# Side-chain changes in a minibinder against a DUF1330 domain-containing protein

The chemical problem at this site was how to grip a surface made largely of small or polar side chains. The target, a DUF1330 domain-containing protein from Pseudomonadota, presented an alanine-rich stretch of helix, a short loop and neighbouring strands, with a few larger hydrophobic groups among them. All structures and binding effects described here were model predictions, not experimental observations.

Target sequence: MTSYIVVESNVLDAAKLAQYSQLAAPTVAKFGGKFIAKGASQSLYGKQLYANKAVIEFGSEQQAMDWYNSEEYQALIELRNQAMDSQFQLVSAPSQY

Starting binder, 80 residues: SMMLVNELKRLLEEFKERAKTEEAFKYYVKKMREVIKAIIPSAPEKKTLEDLLAAFDYFASAGDSSLVAVAVEDTIEEAQ

Predicted structure:
């Protein structure tokens, strides 16, 4: 079942964010993830709490969880938290029976 | 210094307003990059500004206008 990691963020440190992003991107690719949307979000309705959004597509929920819980990615979380205030959420595609 | 920082501020405002095409994006990235490079030699925190220029280049290569703008904002704050 195709699954998505949705990231919302506000930048705390641009230099650290670039460092984090350069190190994190290959870990996403290693587990079959693909960025399908990324950038500043435009509010259409409601209160905007985060300026930036990213959507990472994985072929399955298991692949998304394996990536997030991987030693390679987990090692980057301290740098991530210095670079940005963020939330990560997993959402699966609806069943197509 | 202050003259270059003020020029960078003006370029950033124009970038946010006008960089709506690939051509405009590349134009403003080039112009802002030139000014950032001119600021660095006279800055007290040279290493920090060099790291921000590297971040600027990375975000620009990804076409991420929002993050390009944030890197410039951080540069202005550091250079003031």
């Amino acid at each position: 079942m195709t699954s998505y990691i949705v990231v919302e963020s506000n930048v705390l440190d641009a230099a650290k964010l670039a460092q984090y992003s350069q190190l994190a991107a290959p870990t996403v690719a290693k587990f079959g993830g693909k960025f399908i949307a990324k950038g500043a979000s435009q509010s259409l309705y409601g209160k905007q709490l985060y300026a930036n959004k990213a959507v990472i597509e994985f072929g399955s929920e298991q692949q998304a969880m394996d990536w997030y819980n991987s030693e390679e990615y987990q090692a980057l979380i301290e740098l991530r938290n210095q670079a940005m205030d963020s939330q990560f959420q997993l959402v699966s595609a609806p069943s197509q029976y | 210094s202050m003259m270059l920082v003020n020029e960078l501020k003006r370029l950033l405002e124009e970038f946010k307003e006008r960089a709506k095409t690939e051509e405009a994006f590349k134009y403003y990235v080039k112009k802002m990059r030139e000014v950032i490079k001119a600021i660095i030699p006279s800055a007290p925190e040279k290493k920090t500004l060099e790291d921000l220029l590297a971040a600027f280049d990375y975000f620009a290569s990804a076409g991420d206008s929002s993050l390009v703008a944030v890197a410039v904002e951080d540069t202005i704050e550091e250079a003031q």

The binder met the site with its third and fourth helices. From helix 3, Y58 lay against target A18, S21 and Q22, and F59 against target A14, L17 and A18. From helix 4, S66 touched target A40 and hydrogen-bonded to target N52, L67 met target L17, V70 met target V11, and D74 hydrogen-bonded to the backbone of target A14. Each mutant was made from the running best, initially this design, and compared with it.

1. Y58S, in helix 3, gave weaker predicted binding. The tyrosine had stretched along the target helix over A18, S21 and Q22, whereas the serine mutant could not be placed reliably on the target. Serine kept a hydroxyl, so the likely loss was the ring's reach and surface.

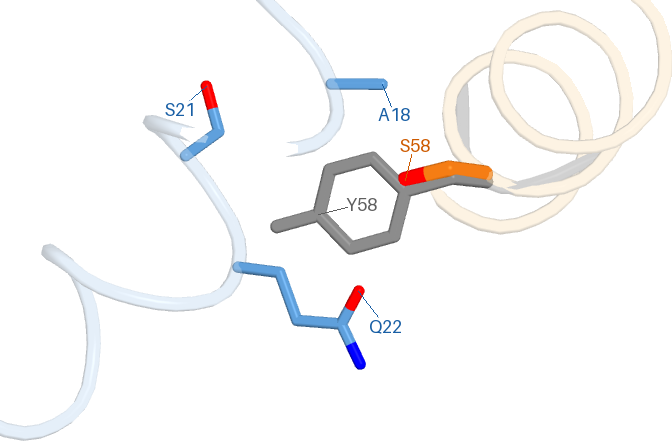
Y58S, with the old side chain in gray, the new one in orange, and target A18, S21 and Q22 in blue. Each close-up shows one of several predicted models, with close polar atoms joined by dashes; the discussion ignores those that don't recur across predictions.

2. With D74L, in helix 4, predicted binding was far weaker. Aspartate had hydrogen-bonded to the backbone of target A14, and the mutant had no dependable binding mode. Leucine's side chain cannot form that bond, and probably left a backbone group near the start of the target helix without a partner.

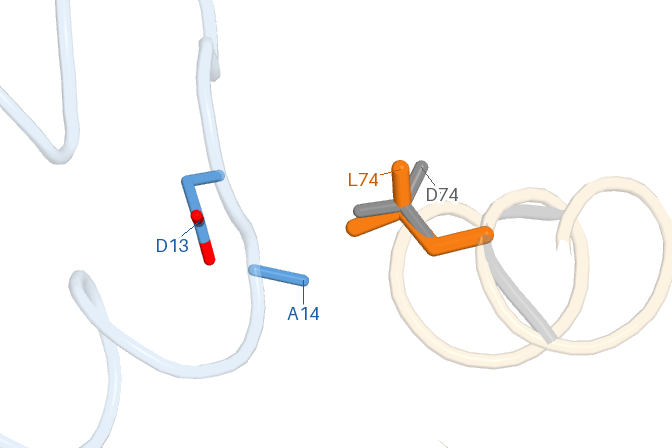
D74L overlaid on the earlier design's pose, beside target D13 and A14.

3. F59R, in helix 3, weakened predicted binding sharply. The phenyl ring had covered a nonpolar patch formed by target A14, L17 and A18. No trustworthy complex emerged with arginine, whose charge would presumably have been costly to bury there.

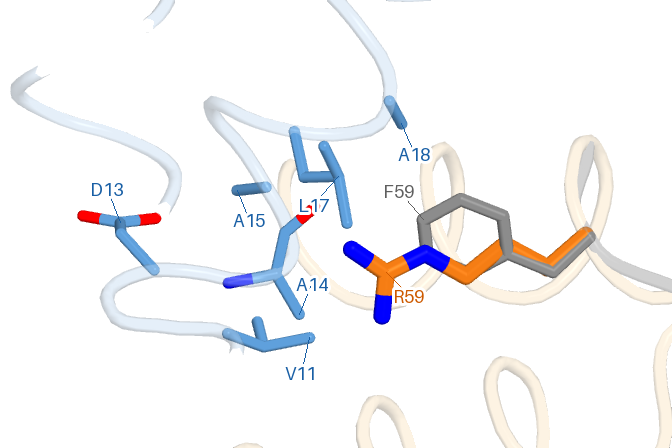
F59R superimposed on the earlier design's pose, with target residues including A14, L17 and A18.

4. D64E, in the loop between helices 3 and 4, strengthened predicted binding. Aspartate had only grazed target K38 and G39, while glutamate lay against K38 and formed a salt bridge with it. The extra methylene apparently brought the charges within reach of each other. This mutant became the running best.

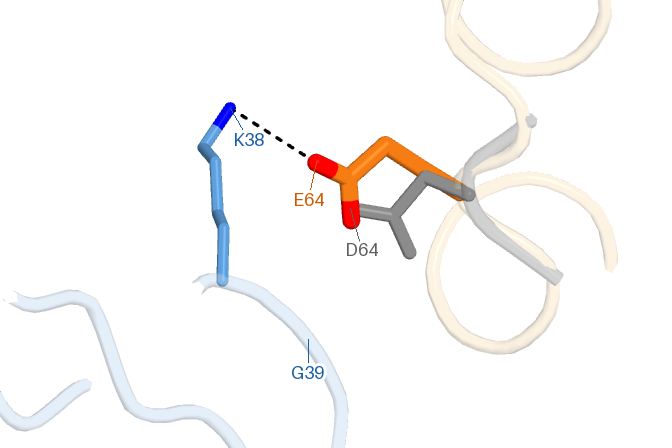
D64E beside target K38 and G39.

5. E64D/S66Y, which restored the loop aspartate and put a ring on helix 4, made predicted binding stronger. Serine's hydrogen bond to target N52 gave way to tyrosine packing against target A40 and N52. Binder D64 kept the salt bridge to target K38 without glutamate's packing, and binder F59 lost contact with target A14. This new running best differed from the start only by S66Y, suggesting that broader coverage of the strands was useful.

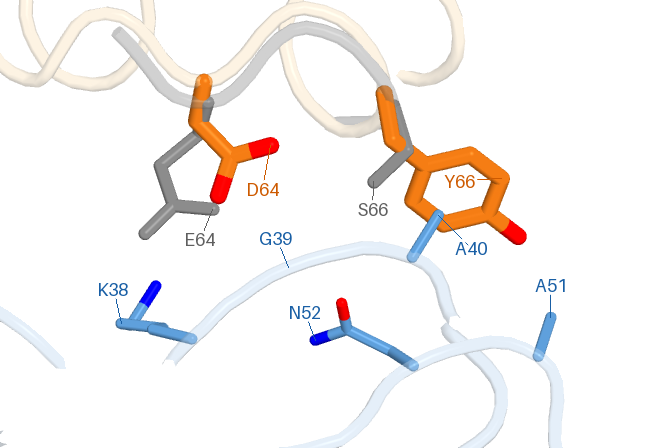
E64D/S66Y with target K38, G39, A40, A51 and N52.

6. After D51G, in helix 3, predicted binding was much weaker. Aspartate had merely brushed target A15 and Q19; glycine still brushed A15, but neighbouring binder L52 no longer rested on that alanine. Such small differences hardly explained so large an effect. Glycine's flexibility may have destabilized the helix.

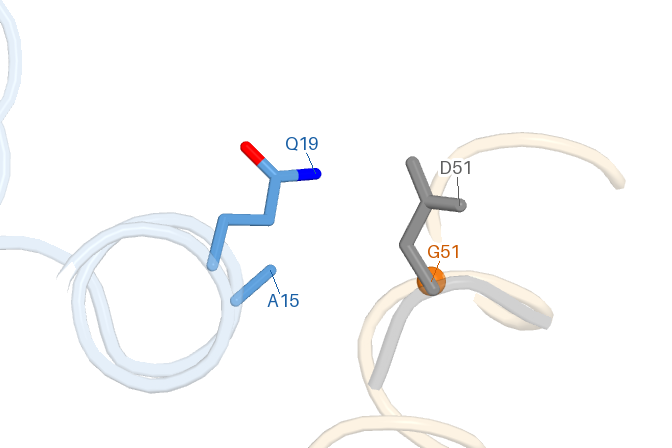
D51G near target A15 and Q19.

7. D74Q led to stronger predicted binding. Glutamine preserved the hydrogen bond to the backbone of target A14, also bonded to the backbone of target L12, and packed against A14. Its longer side chain ends in an amide that both donates and accepts, which plausibly suited this junction of loop and helix. The change joined Y66 in the running best.

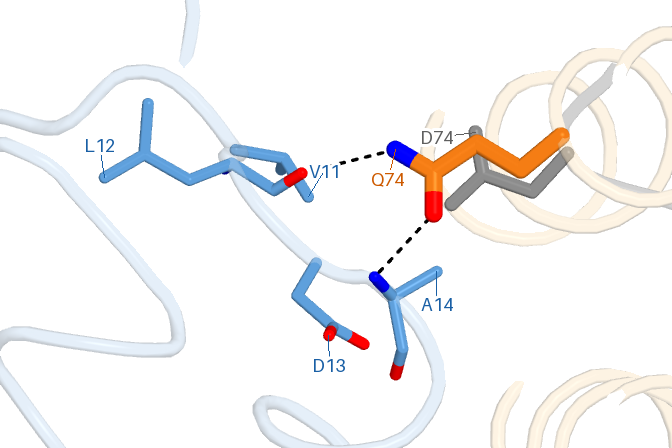
D74Q alongside target V11, L12, D13 and A14.

8. Y58F left predicted binding essentially unchanged. Phenylalanine covered target A18, S21 and Q22 just as tyrosine had. Taken with Y58S, this implied that the ring did the work and the hydroxyl was dispensable. The running best retained tyrosine.

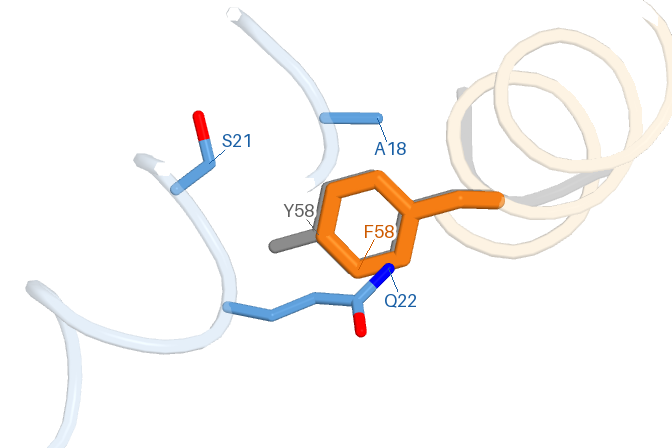
Y58F with target A18, S21 and Q22.

9. For F59L, predicted binding came out far weaker. Phenylalanine had rested on target L17 and A18, but leucine held no persistent contact, and the salt bridge from binder D64 to target K38 disappeared too. Hydrophobicity alone seemed insufficient, and the patch probably needed the ring's length and flat face.

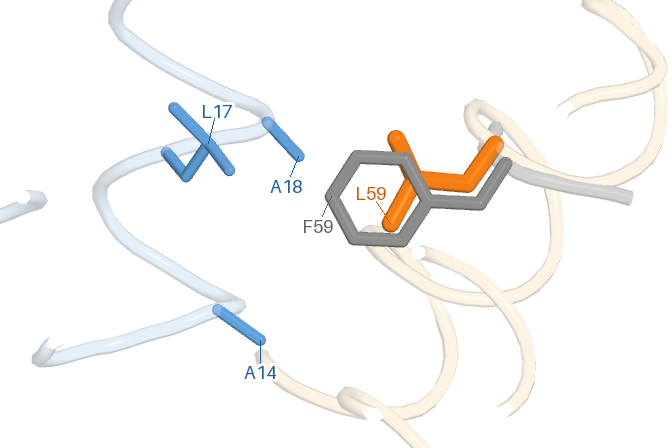
F59L beside target A14, L17 and A18.

10. The pair F59R/Y66W made predicted binding much weaker. F59 had contacted target L17 and A18, and Y66 had by now spread over target A40, A51 and N52; the mutant's placement was uncertain. Because F59R had been so damaging alone, it could have accounted for the result, leaving the effect of tryptophan unresolved.

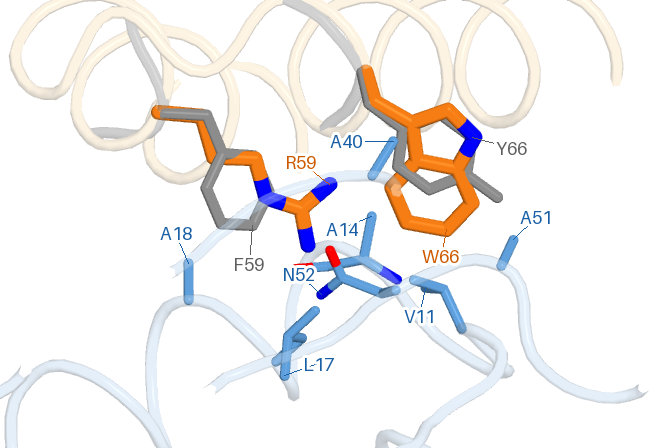
F59R/Y66W overlaid on the earlier design's pose, with target residues including L17, A18, A40, A51 and N52.

11. L52W/Q74Y, a change in each interface helix, greatly weakened predicted binding. Leucine had sat on target A15 and glutamine had bonded to the backbone of target L12 and A14. With both replaced, no reliable arrangement was found. Crowding by either ring or loss of the amide could have been responsible, and neither change was tried alone.

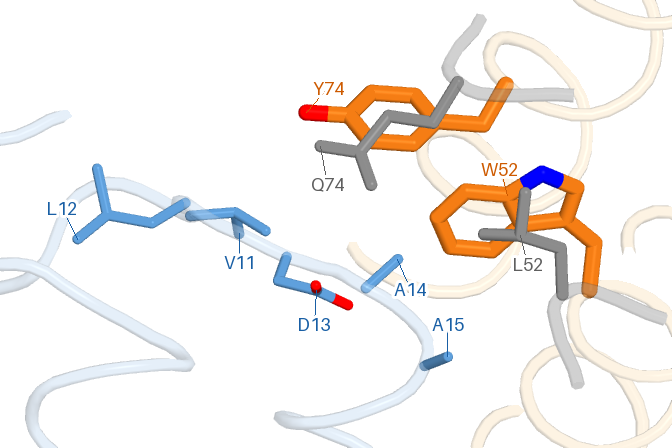
L52W/Q74Y with the target segment from V11 to A15.

12. V70K, in helix 4, resulted in weaker predicted binding. Lysine still met target V11, as valine had, but binder Q74, a helical turn away, lost its bond to the backbone of target L12 and its packing on target A14. The long, charged side chain apparently unsettled its neighbour.

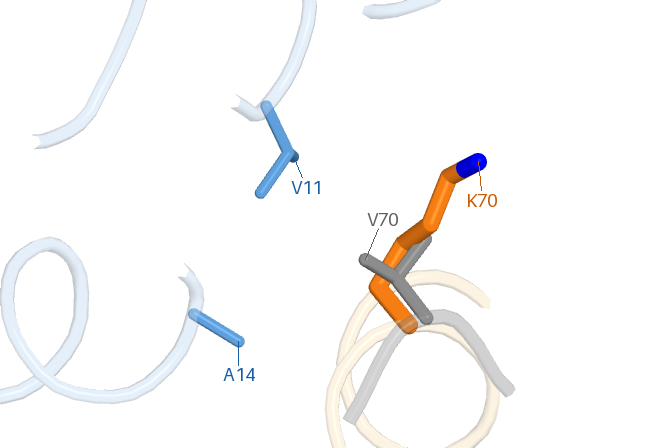
V70K near target V11 and A14.

13. With Q74K, predicted binding became far weaker. Glutamine's interactions with target L12 and A14 vanished, and lysine found no lasting contact in their place. Its ammonium group can donate hydrogen bonds but cannot accept them, so the missing feature was probably the acceptor oxygen shared by aspartate and glutamine.

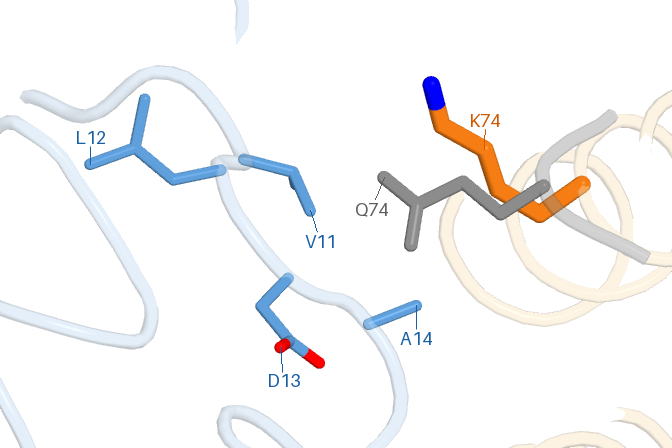
Q74K beside target V11, L12, D13 and A14.

14. A71M, in helix 4, produced much weaker predicted binding. Alanine had made only glancing contact with target A14, and the methionine mutant had no well-defined position on the target. The small side chain may have been what let the helix approach closely.

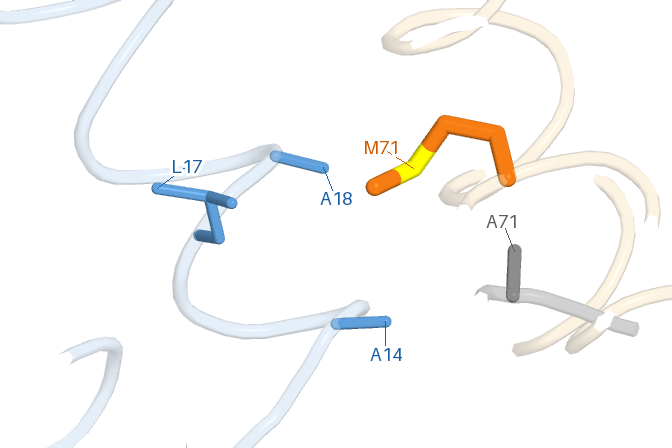
A71M with target A14, L17 and A18.

15. D64L/Y66S weakened predicted binding by a wide margin. Leucine lay against target K38 but could not keep the salt bridge. Serine exchanged tyrosine's coverage of target A40, A51 and N52 for a hydrogen bond to N52, and binder Q74 stopped packing on target A14. Losing the ring probably contributed, given the earlier S66Y result, but the cost could not be divided between the changes.

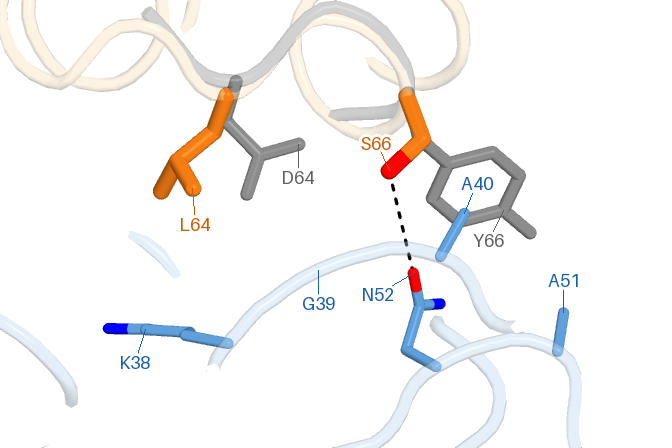
D64L/Y66S alongside target K38, G39, A40, A51 and N52.

16. When A55M was introduced into helix 3, predicted binding was far weaker. Alanine had skimmed target A14, A15 and A18, and methionine yielded no convincing complex. As at binder position 71, light contact probably marked a tight space with little room for a larger group.

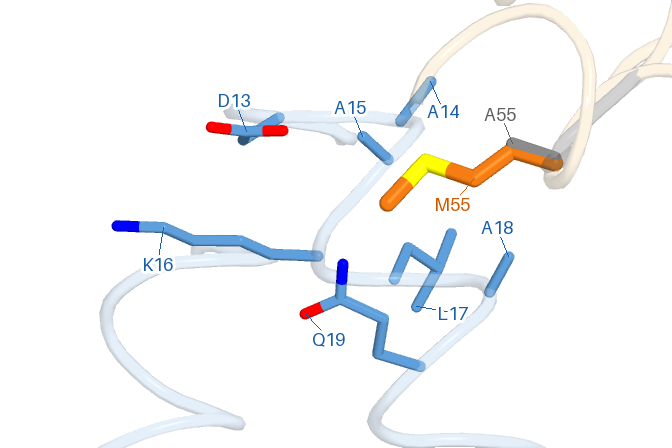
A55M superimposed on the earlier design's pose, with the target segment from D13 to Q19.

17. Q74I gave much weaker predicted binding. Isoleucine lost the hydrogen bonds to the backbone of target L12 and A14 and scarcely reached A14. Binder Y58 gained a hydrogen bond to the backbone of target S21, which evidently did not compensate. Like leucine earlier, this nonpolar side chain seemed poorly matched to exposed backbone.

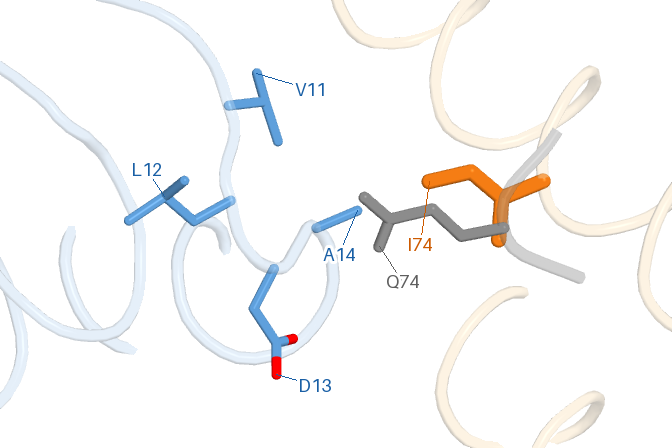
Q74I with target V11, L12, D13 and A14.

The best design overall was mutant 7, which differed from the start by S66Y/D74Q. Its predicted binding was far stronger than the starting design's, and its interface was modelled with confidence.

Final binder: SMMLVNELKRLLEEFKERAKTEEAFKYYVKKMREVIKAIIPSAPEKKTLEDLLAAFDYFASAGDSYLVAVAVEQTIEEAQ

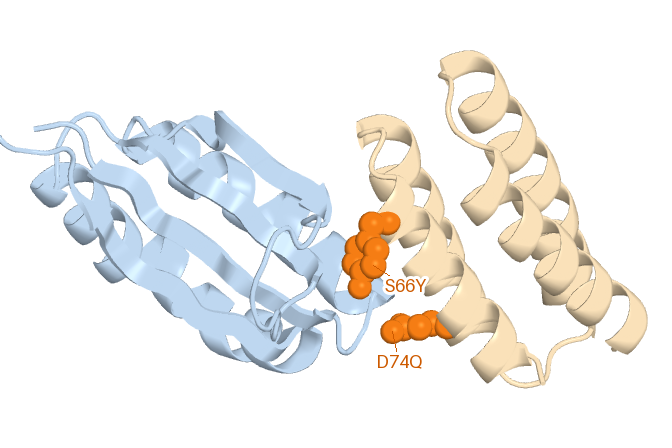
The whole final complex, with the target in pale blue, the binder in pale orange, and the side chains changed by S66Y/D74Q as orange spheres.

For this target, the predictions favored aromatic coverage combined with well-placed polar groups. Against the target helix, they favored phenylalanine at binder position 59 and either tyrosine or phenylalanine at 58. Against the strands, they favored tyrosine at binder position 66, accompanied by an acidic residue at 64 that paired with target K38. At binder position 74, glutamine was the best partner tried for the backbone of target L12 and A14, followed by aspartate. Binder L52, L67 and V70 completed the nonpolar surface against target A15, L17 and V11, respectively.

The predictions also favored keeping binder positions 55 and 71 small, since methionine was tolerated at neither. They argued against glycine at 51, serine at 58, leucine or arginine at 59, lysine at 70, and aliphatic or positively charged side chains at 74.